# Side-chain swaps in a nanobody against ribosomal protein bS16

The target, small ribosomal subunit protein bS16 from Spirochaetota: MVKIRLKRFGTKKRPYYRIVVAESRNPRDGRVLDEVGLYHPIEKDPEKQIVVKEEQVREWLKRGAQPSETVKRLLNKKNITVK

The starting binder, a 126-residue nanobody: DVQLVESGGGLVQAGGSLRVSCAASGRDFNKLLIGWFRQAPGKEREFVAAILISFDLKYYADSVKGRFTISRDSAKNTVYLQMNSLKPEDTAVYYCAADPRGNIGGYDELEEYDYWGQGTQVTVSS

Here is the predicted structure of the unmutated complex.
């Protein structure tokens, strides 16, 4: 099963997340297959707070990748609706 | 290792334009966070602009926002800093720097960047 989830990056003072596509054979050790976005929660510019490679995300969703609840919320903010 | 070579510096009159270049080699260009910093005589090195190559995501210091544009040419593994409406206070040595981790959490911090170029002099006359 392939999942779309957040992966934490950044410094202690300024963390950010990447939106990654990962294989979920072992949920804790899932291999990253693609990086499709960024979530920088403390960024005030909306265009930089959530950045998504929309076409790549839509293709992964079409292939059955399952977004986490948090990723669903971020995608919906970018008008990429997830059923 | 990442090796960085700046070029394009020179003397320009106030109000003029200049483009400096940073050619990168040695590692996957697409994973880099590339920053421009500058150091005026007697001053500390300060952040100017940065770009996360993989997402074309750009950051600017307030003092240059609207005047400077950072861009990339991935075919040439090169980052450009287009500097318009130059002022005498823009006079400095401009340094290119690279972070192979691509950590945008520290884009404006000197300590985030592991690799540095030799610098290129930009002089803006009145």
């Amino acid at each position: 099963m392939v999942k779309i989830r957040l992966k934490r990056f950044g410094t202690k003072k300024r963390p950010y997340y990447r939106i990654v596509v990962a294989e979920s054979r072992n949920p804790r050790d899932g291999r990253v297959l693609d990086e499709v976005g960024l979530y920088h929660p403390i960024e005030k510019d909306p265009e930089k707070q959530i950045v998504v490679k929309e076409e790549q995300v839509r293709e992964w969703l079409k292939r059955g990748a399952q977004p986490s609840e948090t990723v669903k919320r971020l995608l919906n903010k970018k008008n990429i609706t997830v059923k | 290792d990442v090796q960085l070579v700046e070029s394009g510096g020179g003397l320009v009159q106030a109000g003029g334009s200049l483009r400096v270049s940073c050619a990168a080699s040695g590692r996957d260009f697409n994973k880099l966070l590339i920053g421009w910093f500058r150091q005026a005589p007697g001053k500390e090195r300060e952040f100017v602009a940065a770009i996360l190559i993989s997402f074309d995501l750009k950051y600017y210091a307030d003092s240059v926002k609207g005047r400077f544009t950072i861009s990339r040419d991935s075919a040439k593994n090169t980052v450009y800093l287009q500097m318009n409406s130059l002022k005498p206070e823009d006079t400095a040595v401009y340094y290119c720097a690279a972070d192979p981790r691509g950590n945008i959490g520290g884009y404006d911090e000197l300590e985030e960047y592991d690799y540095w170029g030799q610098g290129t002099q930009v002089t803006v006359s009145s």

Residues are numbered sequentially along each chain, without an antibody scheme, and belong to the binder unless assigned to the target. All structures and binding effects were computed, and none was measured.

The site spanned target strands and loops, plus the helical Lys48. Initially, Phe55 in CDR2 lay against target Val36, Gly37, Leu38 and Lys53, while Leu57 and the Lys58 backbone met target Lys48. CDR3 made backbone hydrogen bonds to target Arg14, Tyr16 and Arg18, with Ile104 resting on target Tyr16 and Asp108 pairing with target Arg14. Each design was built from, and compared with, the current lead, the best design up to that point.

## Ser54Asp/Leu57Val

Ser54Asp/Leu57Val in CDR2 increased predicted affinity. Ser54 had only grazed target Lys53, whereas aspartate formed a salt bridge with it. Val57 still met target Lys48 and added nonpolar contact with target Val51. Either gain could have offset the loss of Arg101's backbone bond to target Arg18. Both swaps were carried forward.

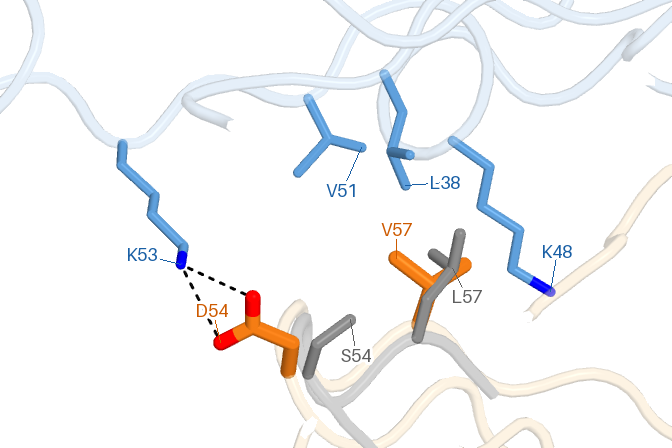
Ser54Asp and Leu57Val near target Leu38, Lys48, Val51 and Lys53, with old side chains gray, new ones orange and target residues blue. The close-ups each come from a single predicted structure, whose polar contacts are dashed; a bond that most other predictions lack is treated as absent in the text.

## Asp54Asn/Lys58Arg/Tyr59Phe

For Asp54Asn/Lys58Arg/Tyr59Phe, computed affinity fell below the current lead's. Neutral Asn54 reduced the salt bridge with target Lys53 to a hydrogen bond, a plausible cost. Arg58 preserved the backbone bond to target Lys48, while Phe59 lost tyrosine's faint contact with that residue.

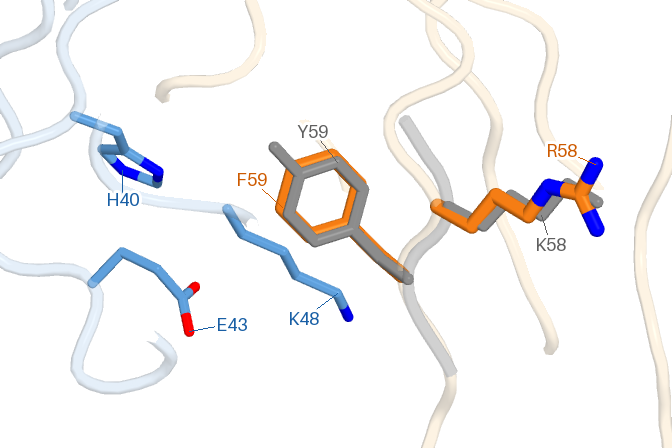
Lys58Arg and Tyr59Phe near target His40, Glu43 and Lys48.

## Asp28Thr/Lys58Arg/Gly105Ala

Asp28Thr/Lys58Arg/Gly105Ala was predicted to come out ahead. Ala105 in CDR3 kept glycine's backbone bond to target Arg14 and added a methyl group against target Tyr16, the likeliest source of the gain. Arg58 bonded as lysine had, and position 28 in CDR1 made no lasting contact. This design became the current lead.

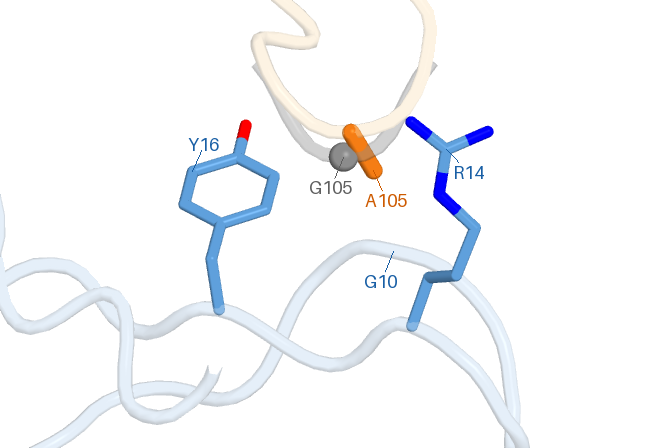
Gly105Ala near target Gly10, Arg14 and Tyr16.

## Tyr59Ser/Asp108Arg

Swapped into the current lead, Tyr59Ser/Asp108Arg severely impaired modelled binding. Ser59 gained a hydrogen bond to target Lys48, but Arg108 lost aspartate's salt bridge to target Arg14. That arginine also lost its bonds to Ala105 and Glu109, suggesting that charge reversal had loosened this stretch of CDR3.

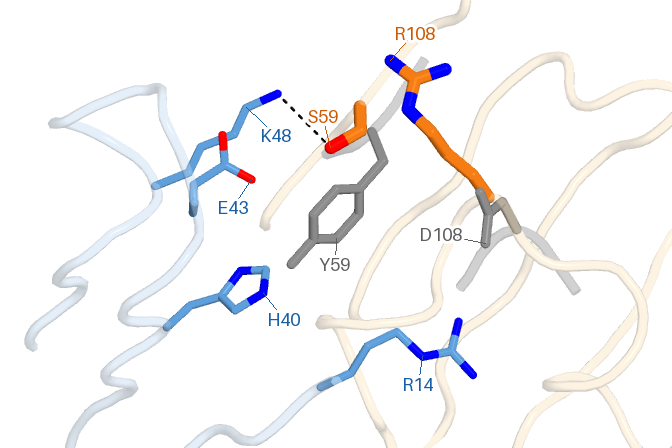
Tyr59Ser and Asp108Arg near target Arg14, His40, Glu43 and Lys48.

## Asp54Ser/Phe55Tyr/Ala105Ser/Glu112Ser

With Asp54Ser/Phe55Tyr/Ala105Ser/Glu112Ser, predicted binding held about level. Tyr55 retained most of phenylalanine's packing and hydrogen-bonded to target Glu35 and the target Gly37 backbone. Ser54 removed a negative charge near target Glu35, Ser105 added packing against target Arg14, and position 112 stayed clear. These apparent gains brought no net benefit, and the current lead was kept.

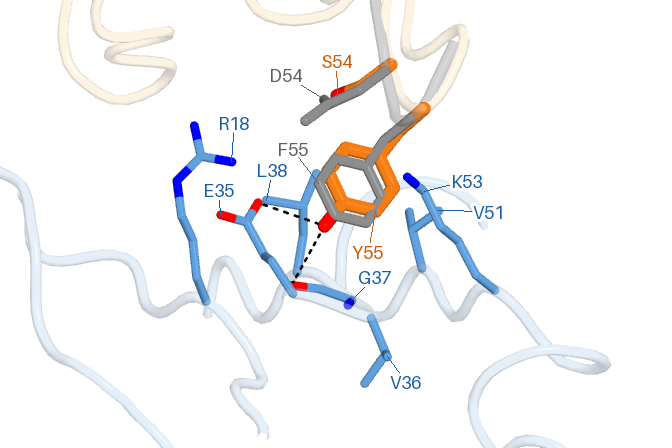
Asp54Ser and Phe55Tyr near target Glu35, Gly37, Leu38 and Lys53.

## Phe55Ile/Ala105Tyr

Phe55Ile/Ala105Tyr sharply decreased predicted affinity, and the binder could not be placed reliably. The swaps removed the ring lying across target Val36 to Leu38 and put a bulky group beside target Arg14 and Tyr16. Their effects could not be separated.

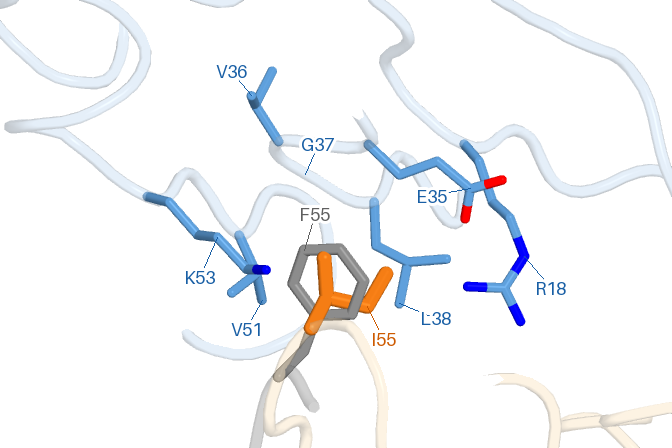
Phe55Ile near target Val36, Gly37, Leu38, Val51 and Lys53.

## Phe55Leu/Arg101Lys

The Phe55Leu/Arg101Lys design had lower computed affinity than the current lead. Leu55 no longer reached target Val36, suggesting that it covered the strand less well than a ring. Position 101 remained marginal. Ile104 replaced Leu52 against target Leu38, and Asp108 lost its salt bridge to target Arg14.

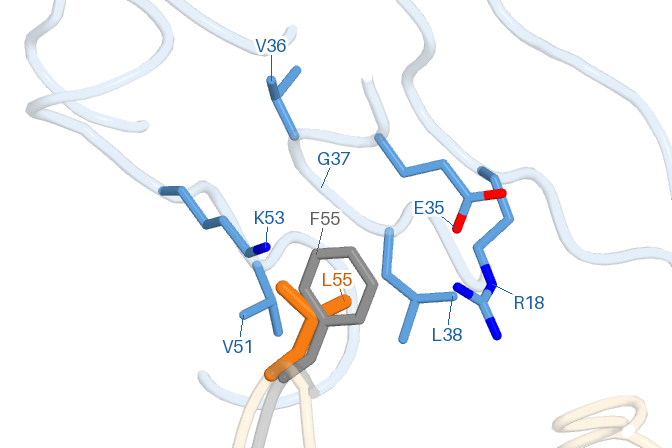
Phe55Leu near target Val36, Gly37, Leu38, Val51 and Lys53.

## Ile104Pro/Asp108Tyr

Ile104Pro/Asp108Tyr was expected to fall behind the current lead. Pro104 kept isoleucine's contact with target Tyr16 but not with target His40. Uncharged Tyr108 only brushed target Arg14, which also lost its bond to the Ala105 backbone. Both swaps probably weakened the grip of CDR3.

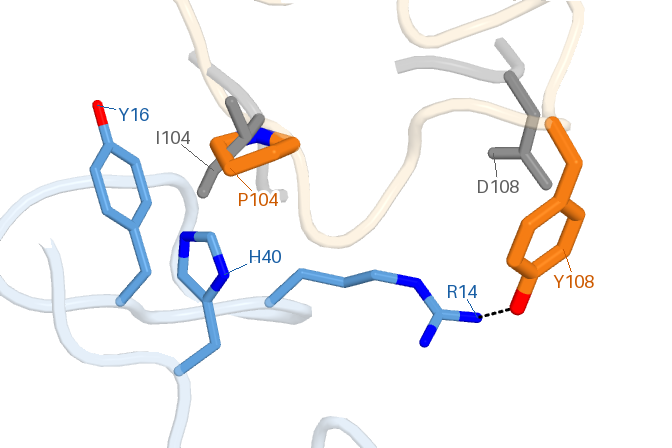
Ile104Pro and Asp108Tyr near target Arg14, Tyr16 and His40.

## Val57Leu/Tyr59His/Ile104Leu/Ala105Asp

Introducing Val57Leu/Tyr59His/Ile104Leu/Ala105Asp greatly impaired modelled binding and left no dependable structure. The swaps altered packing at target Lys48 and Val51 in one loop and at target Tyr16 and His40 in the other, so no single cause could be identified.

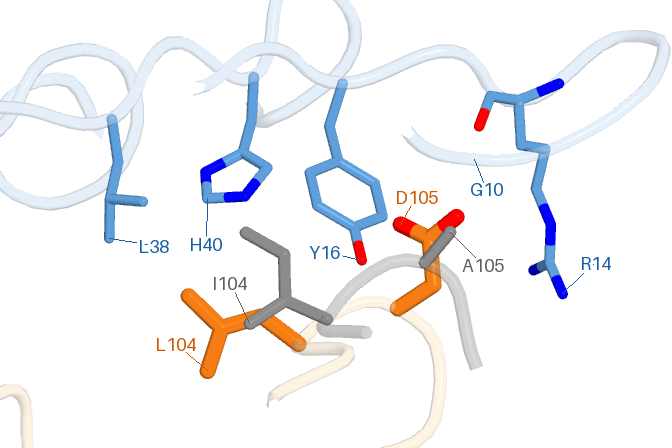
Ile104Leu and Ala105Asp near target Arg14, Tyr16, Leu38 and His40.

## Phe55Leu/Arg101Lys/Leu110Ala

With Phe55Leu/Arg101Lys/Leu110Ala, predicted binding worsened. Position 110 had no stable contact before or after. As with Phe55Leu/Arg101Lys alone, Leu55 missed target Val36 and Asp108 released target Arg14. The Gly102 backbone also lost its bond to target Arg18.

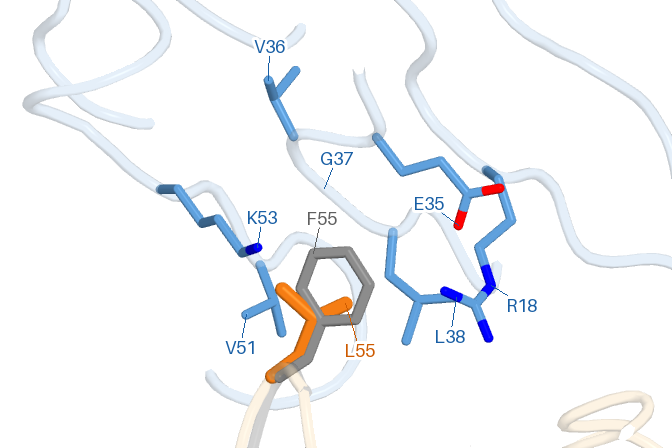
Phe55Leu near target Arg18, Val36, Gly37 and Leu38.

## Arg58Lys/Arg101Tyr/Ala105Pro/Asp108Pro

Arg58Lys/Arg101Tyr/Ala105Pro/Asp108Pro markedly decreased predicted affinity. Lys58 and Pro105 preserved the backbone bonds to target Lys48 and Arg14, and Tyr101 stayed peripheral. Pro108 gave up the salt bridge to target Arg14. Together with possible strain from two prolines in CDR3, this may explain the drop.

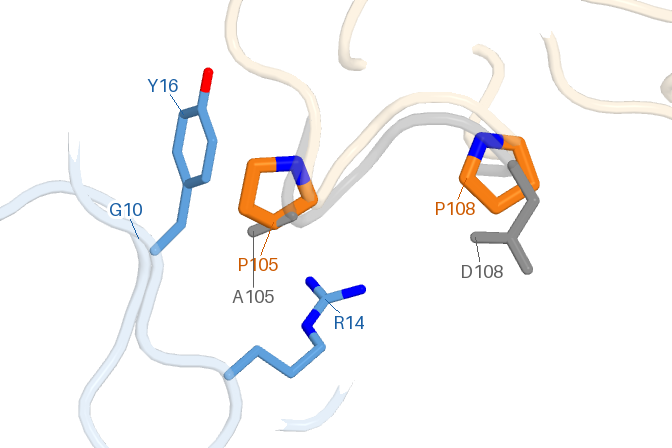
Ala105Pro and Asp108Pro near target Gly10, Arg14 and Tyr16.

## Arg101Lys/Gly102Arg/Ala105Glu/Glu111Lys

For Arg101Lys/Gly102Arg/Ala105Glu/Glu111Lys, computed affinity rose above the current lead's. Glu105 took over from Asp108 as the salt-bridge partner of target Arg14, lay against target Tyr16 and hydrogen-bonded to target His40. Arg102 added a salt bridge to target Glu35, although its charge sat close to target Arg18. The backbone bond to that arginine passed from position 102 to Lys101, and Ile104 replaced Leu52 and Phe55 against target Leu38. Position 111 stayed off the interface.

The new charge pairs probably contributed, although neither was isolated. All four swaps were carried forward.

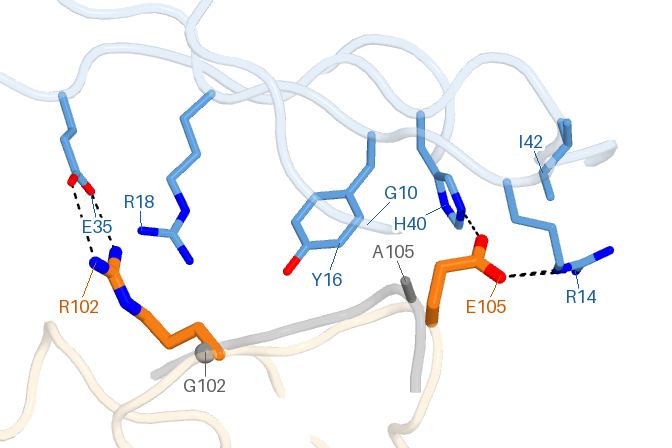
Gly102Arg and Ala105Glu near target Arg14, Tyr16, Arg18, Glu35 and His40.

## Phe55Lys/Arg58Leu/Glu105Gln

Phe55Lys/Arg58Leu/Glu105Gln was predicted to finish far behind the current lead, with no trustworthy binding geometry. Lys55 replaced the ring beside target Lys53 with a like charge, Gln105 removed the charge facing target Arg14, and Leu58 altered the residue bonded to target Lys48. Any of these could have contributed.

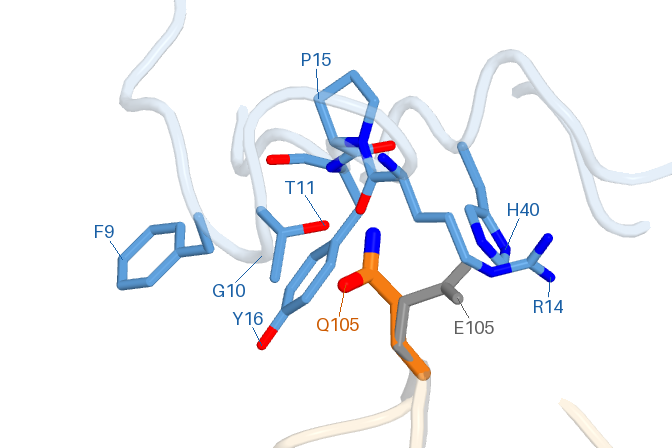
Glu105Gln, laid onto the earlier design's pose, near target Arg14, Tyr16 and His40.

## Lys31Leu/Ile104Val

Swapped into the current lead, Lys31Leu/Ile104Val weakened modelled binding. Lys31 in CDR1 had formed a salt bridge with target Glu35, which leucine could not replace. The shorter Val104 still met target Tyr16 and His40 but no longer reached target Leu38. Either loss could account for the result.

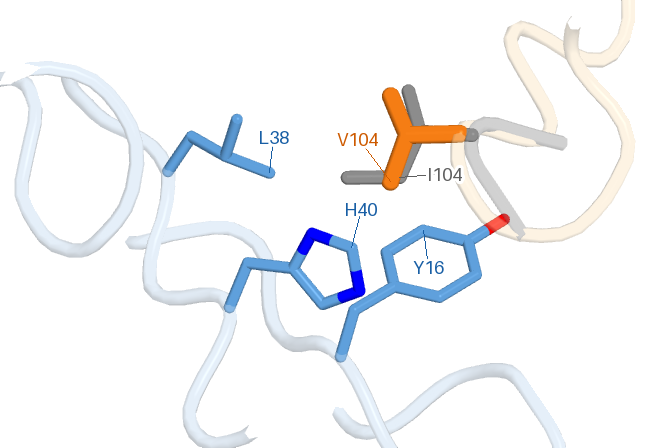
Ile104Val near target Tyr16, Leu38 and His40.

## Leu52Met/Phe55Val/Arg58Pro/Tyr59Val

With Leu52Met/Phe55Val/Arg58Pro/Tyr59Val, predicted binding worsened greatly and the binder's placement became uncertain. Leu52 and Tyr59 had made only marginal contacts. Val55 removed the ring over the target strand, and Pro58 may have distorted the backbone that bonded to target Lys48.

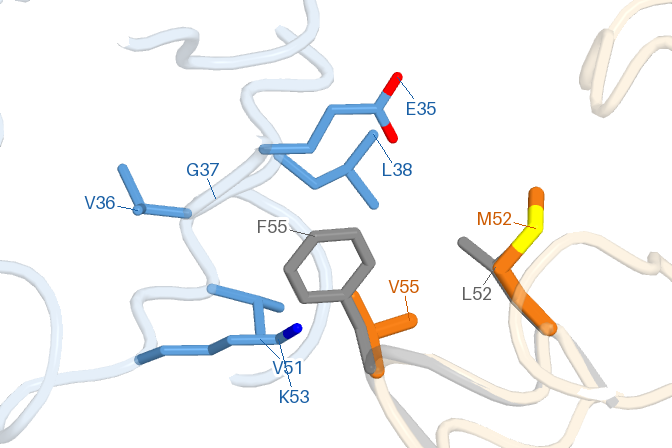
Leu52Met and Phe55Val, laid onto the earlier design's pose, near target Val36, Leu38, Val51 and Lys53.

## Asp54His/Arg102Glu/Ile104Ser/Glu105Tyr

Asp54His/Arg102Glu/Ile104Ser/Glu105Tyr steeply decreased predicted affinity. Salt bridges to target Lys53, Glu35 and Arg14 disappeared from positions 54, 102 and 105, respectively, and Ser104 traded nonpolar packing for a hydrogen bond to target His40. Glu102 paired with target Arg18 and Tyr105 reached target Pro15, but these gains apparently did not compensate.

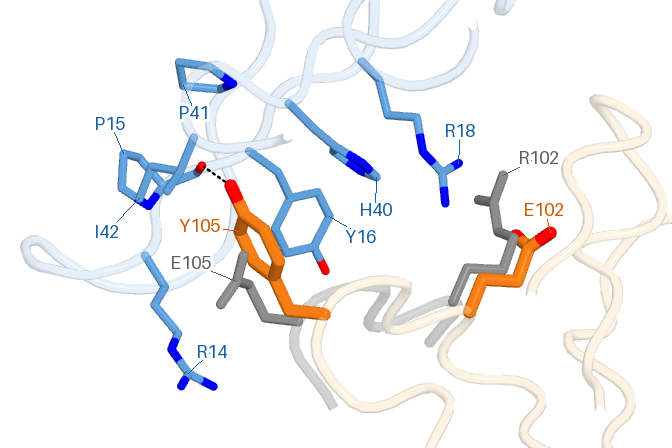
Arg102Glu and Glu105Tyr near target Arg14, Pro15, Tyr16 and Arg18.

## Asp54Asn/Arg102Lys

The Asp54Asn/Arg102Lys design showed reduced computed affinity. Lys102 preserved arginine's bonds to target Tyr16 and Glu35, but Lys31 lost its salt bridge to that glutamate. Asn54 again replaced the charge pair at target Lys53 with hydrogen bonding, which was probably weaker.

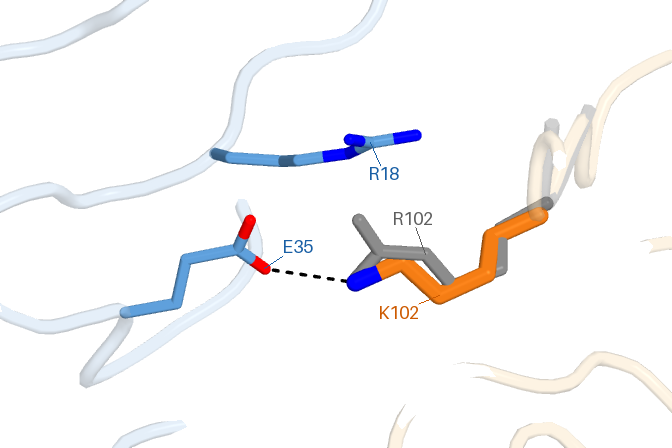
Arg102Lys near target Arg18 and Glu35.

## Val57Ile/Arg58Lys/Ile104Ala

Val57Ile/Arg58Lys/Ile104Ala was expected to trail the current lead by a wide margin. Ile57 gained contact with target Val51, and Lys58 kept the backbone bond to target Lys48. Ala104, however, lost target Leu38 and His40. Arg102 and Glu105 also released target Tyr16, and Glu105 lost target His40, suggesting that isoleucine had helped seat the loop.

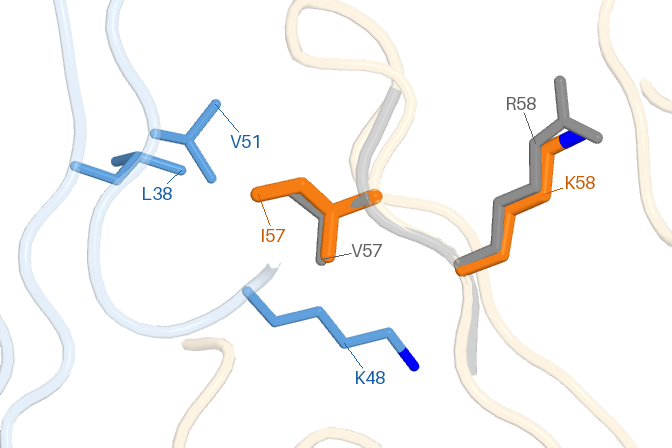
Val57Ile and Arg58Lys near target Leu38, Lys48 and Val51.

## The final design and the target's preferences

The best design overall came from Arg101Lys/Gly102Arg/Ala105Glu/Glu111Lys and also carried Asp28Thr, Ser54Asp, Leu57Val and Lys58Arg. Its interface was modelled confidently, and its predicted binding far exceeded that of the starting nanobody.

The final sequence: DVQLVESGGGLVQAGGSLRVSCAASGRTFNKLLIGWFRQAPGKEREFVAAILIDFDVRYYADSVKGRFTISRDSAKNTVYLQMNSLKPEDTAVYYCAADPKRNIEGYDELKEYDYWGQGTQVTVSS

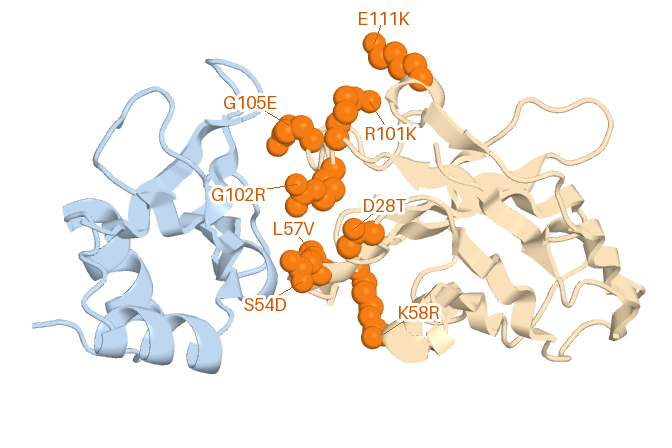
The final complex, with the target pale blue, the binder pale orange and side chains that differ from the start as orange spheres.

The predictions favored two hydrophobic anchors: an aromatic ring at position 55 over target Val36, Gly37 and Val51, and isoleucine at 104 against target Tyr16, Leu38 and His40. Around them, they favored complementary charges: Glu105 for target Arg14, Asp54 for target Lys53, and Lys31 and Arg102 for target Glu35. Val57 supplied compact packing at target Lys48, while positions 58, 101 and 102 bonded through their backbones to target Lys48, Arg18 and Tyr16, respectively.

Most swaps were made in groups, so these preferences remain inferences. The predictions argued against nonaromatic residues at 55, smaller side chains at 104, prolines in the contact loops, and removing the acidic partner of target Arg14 without supplying another.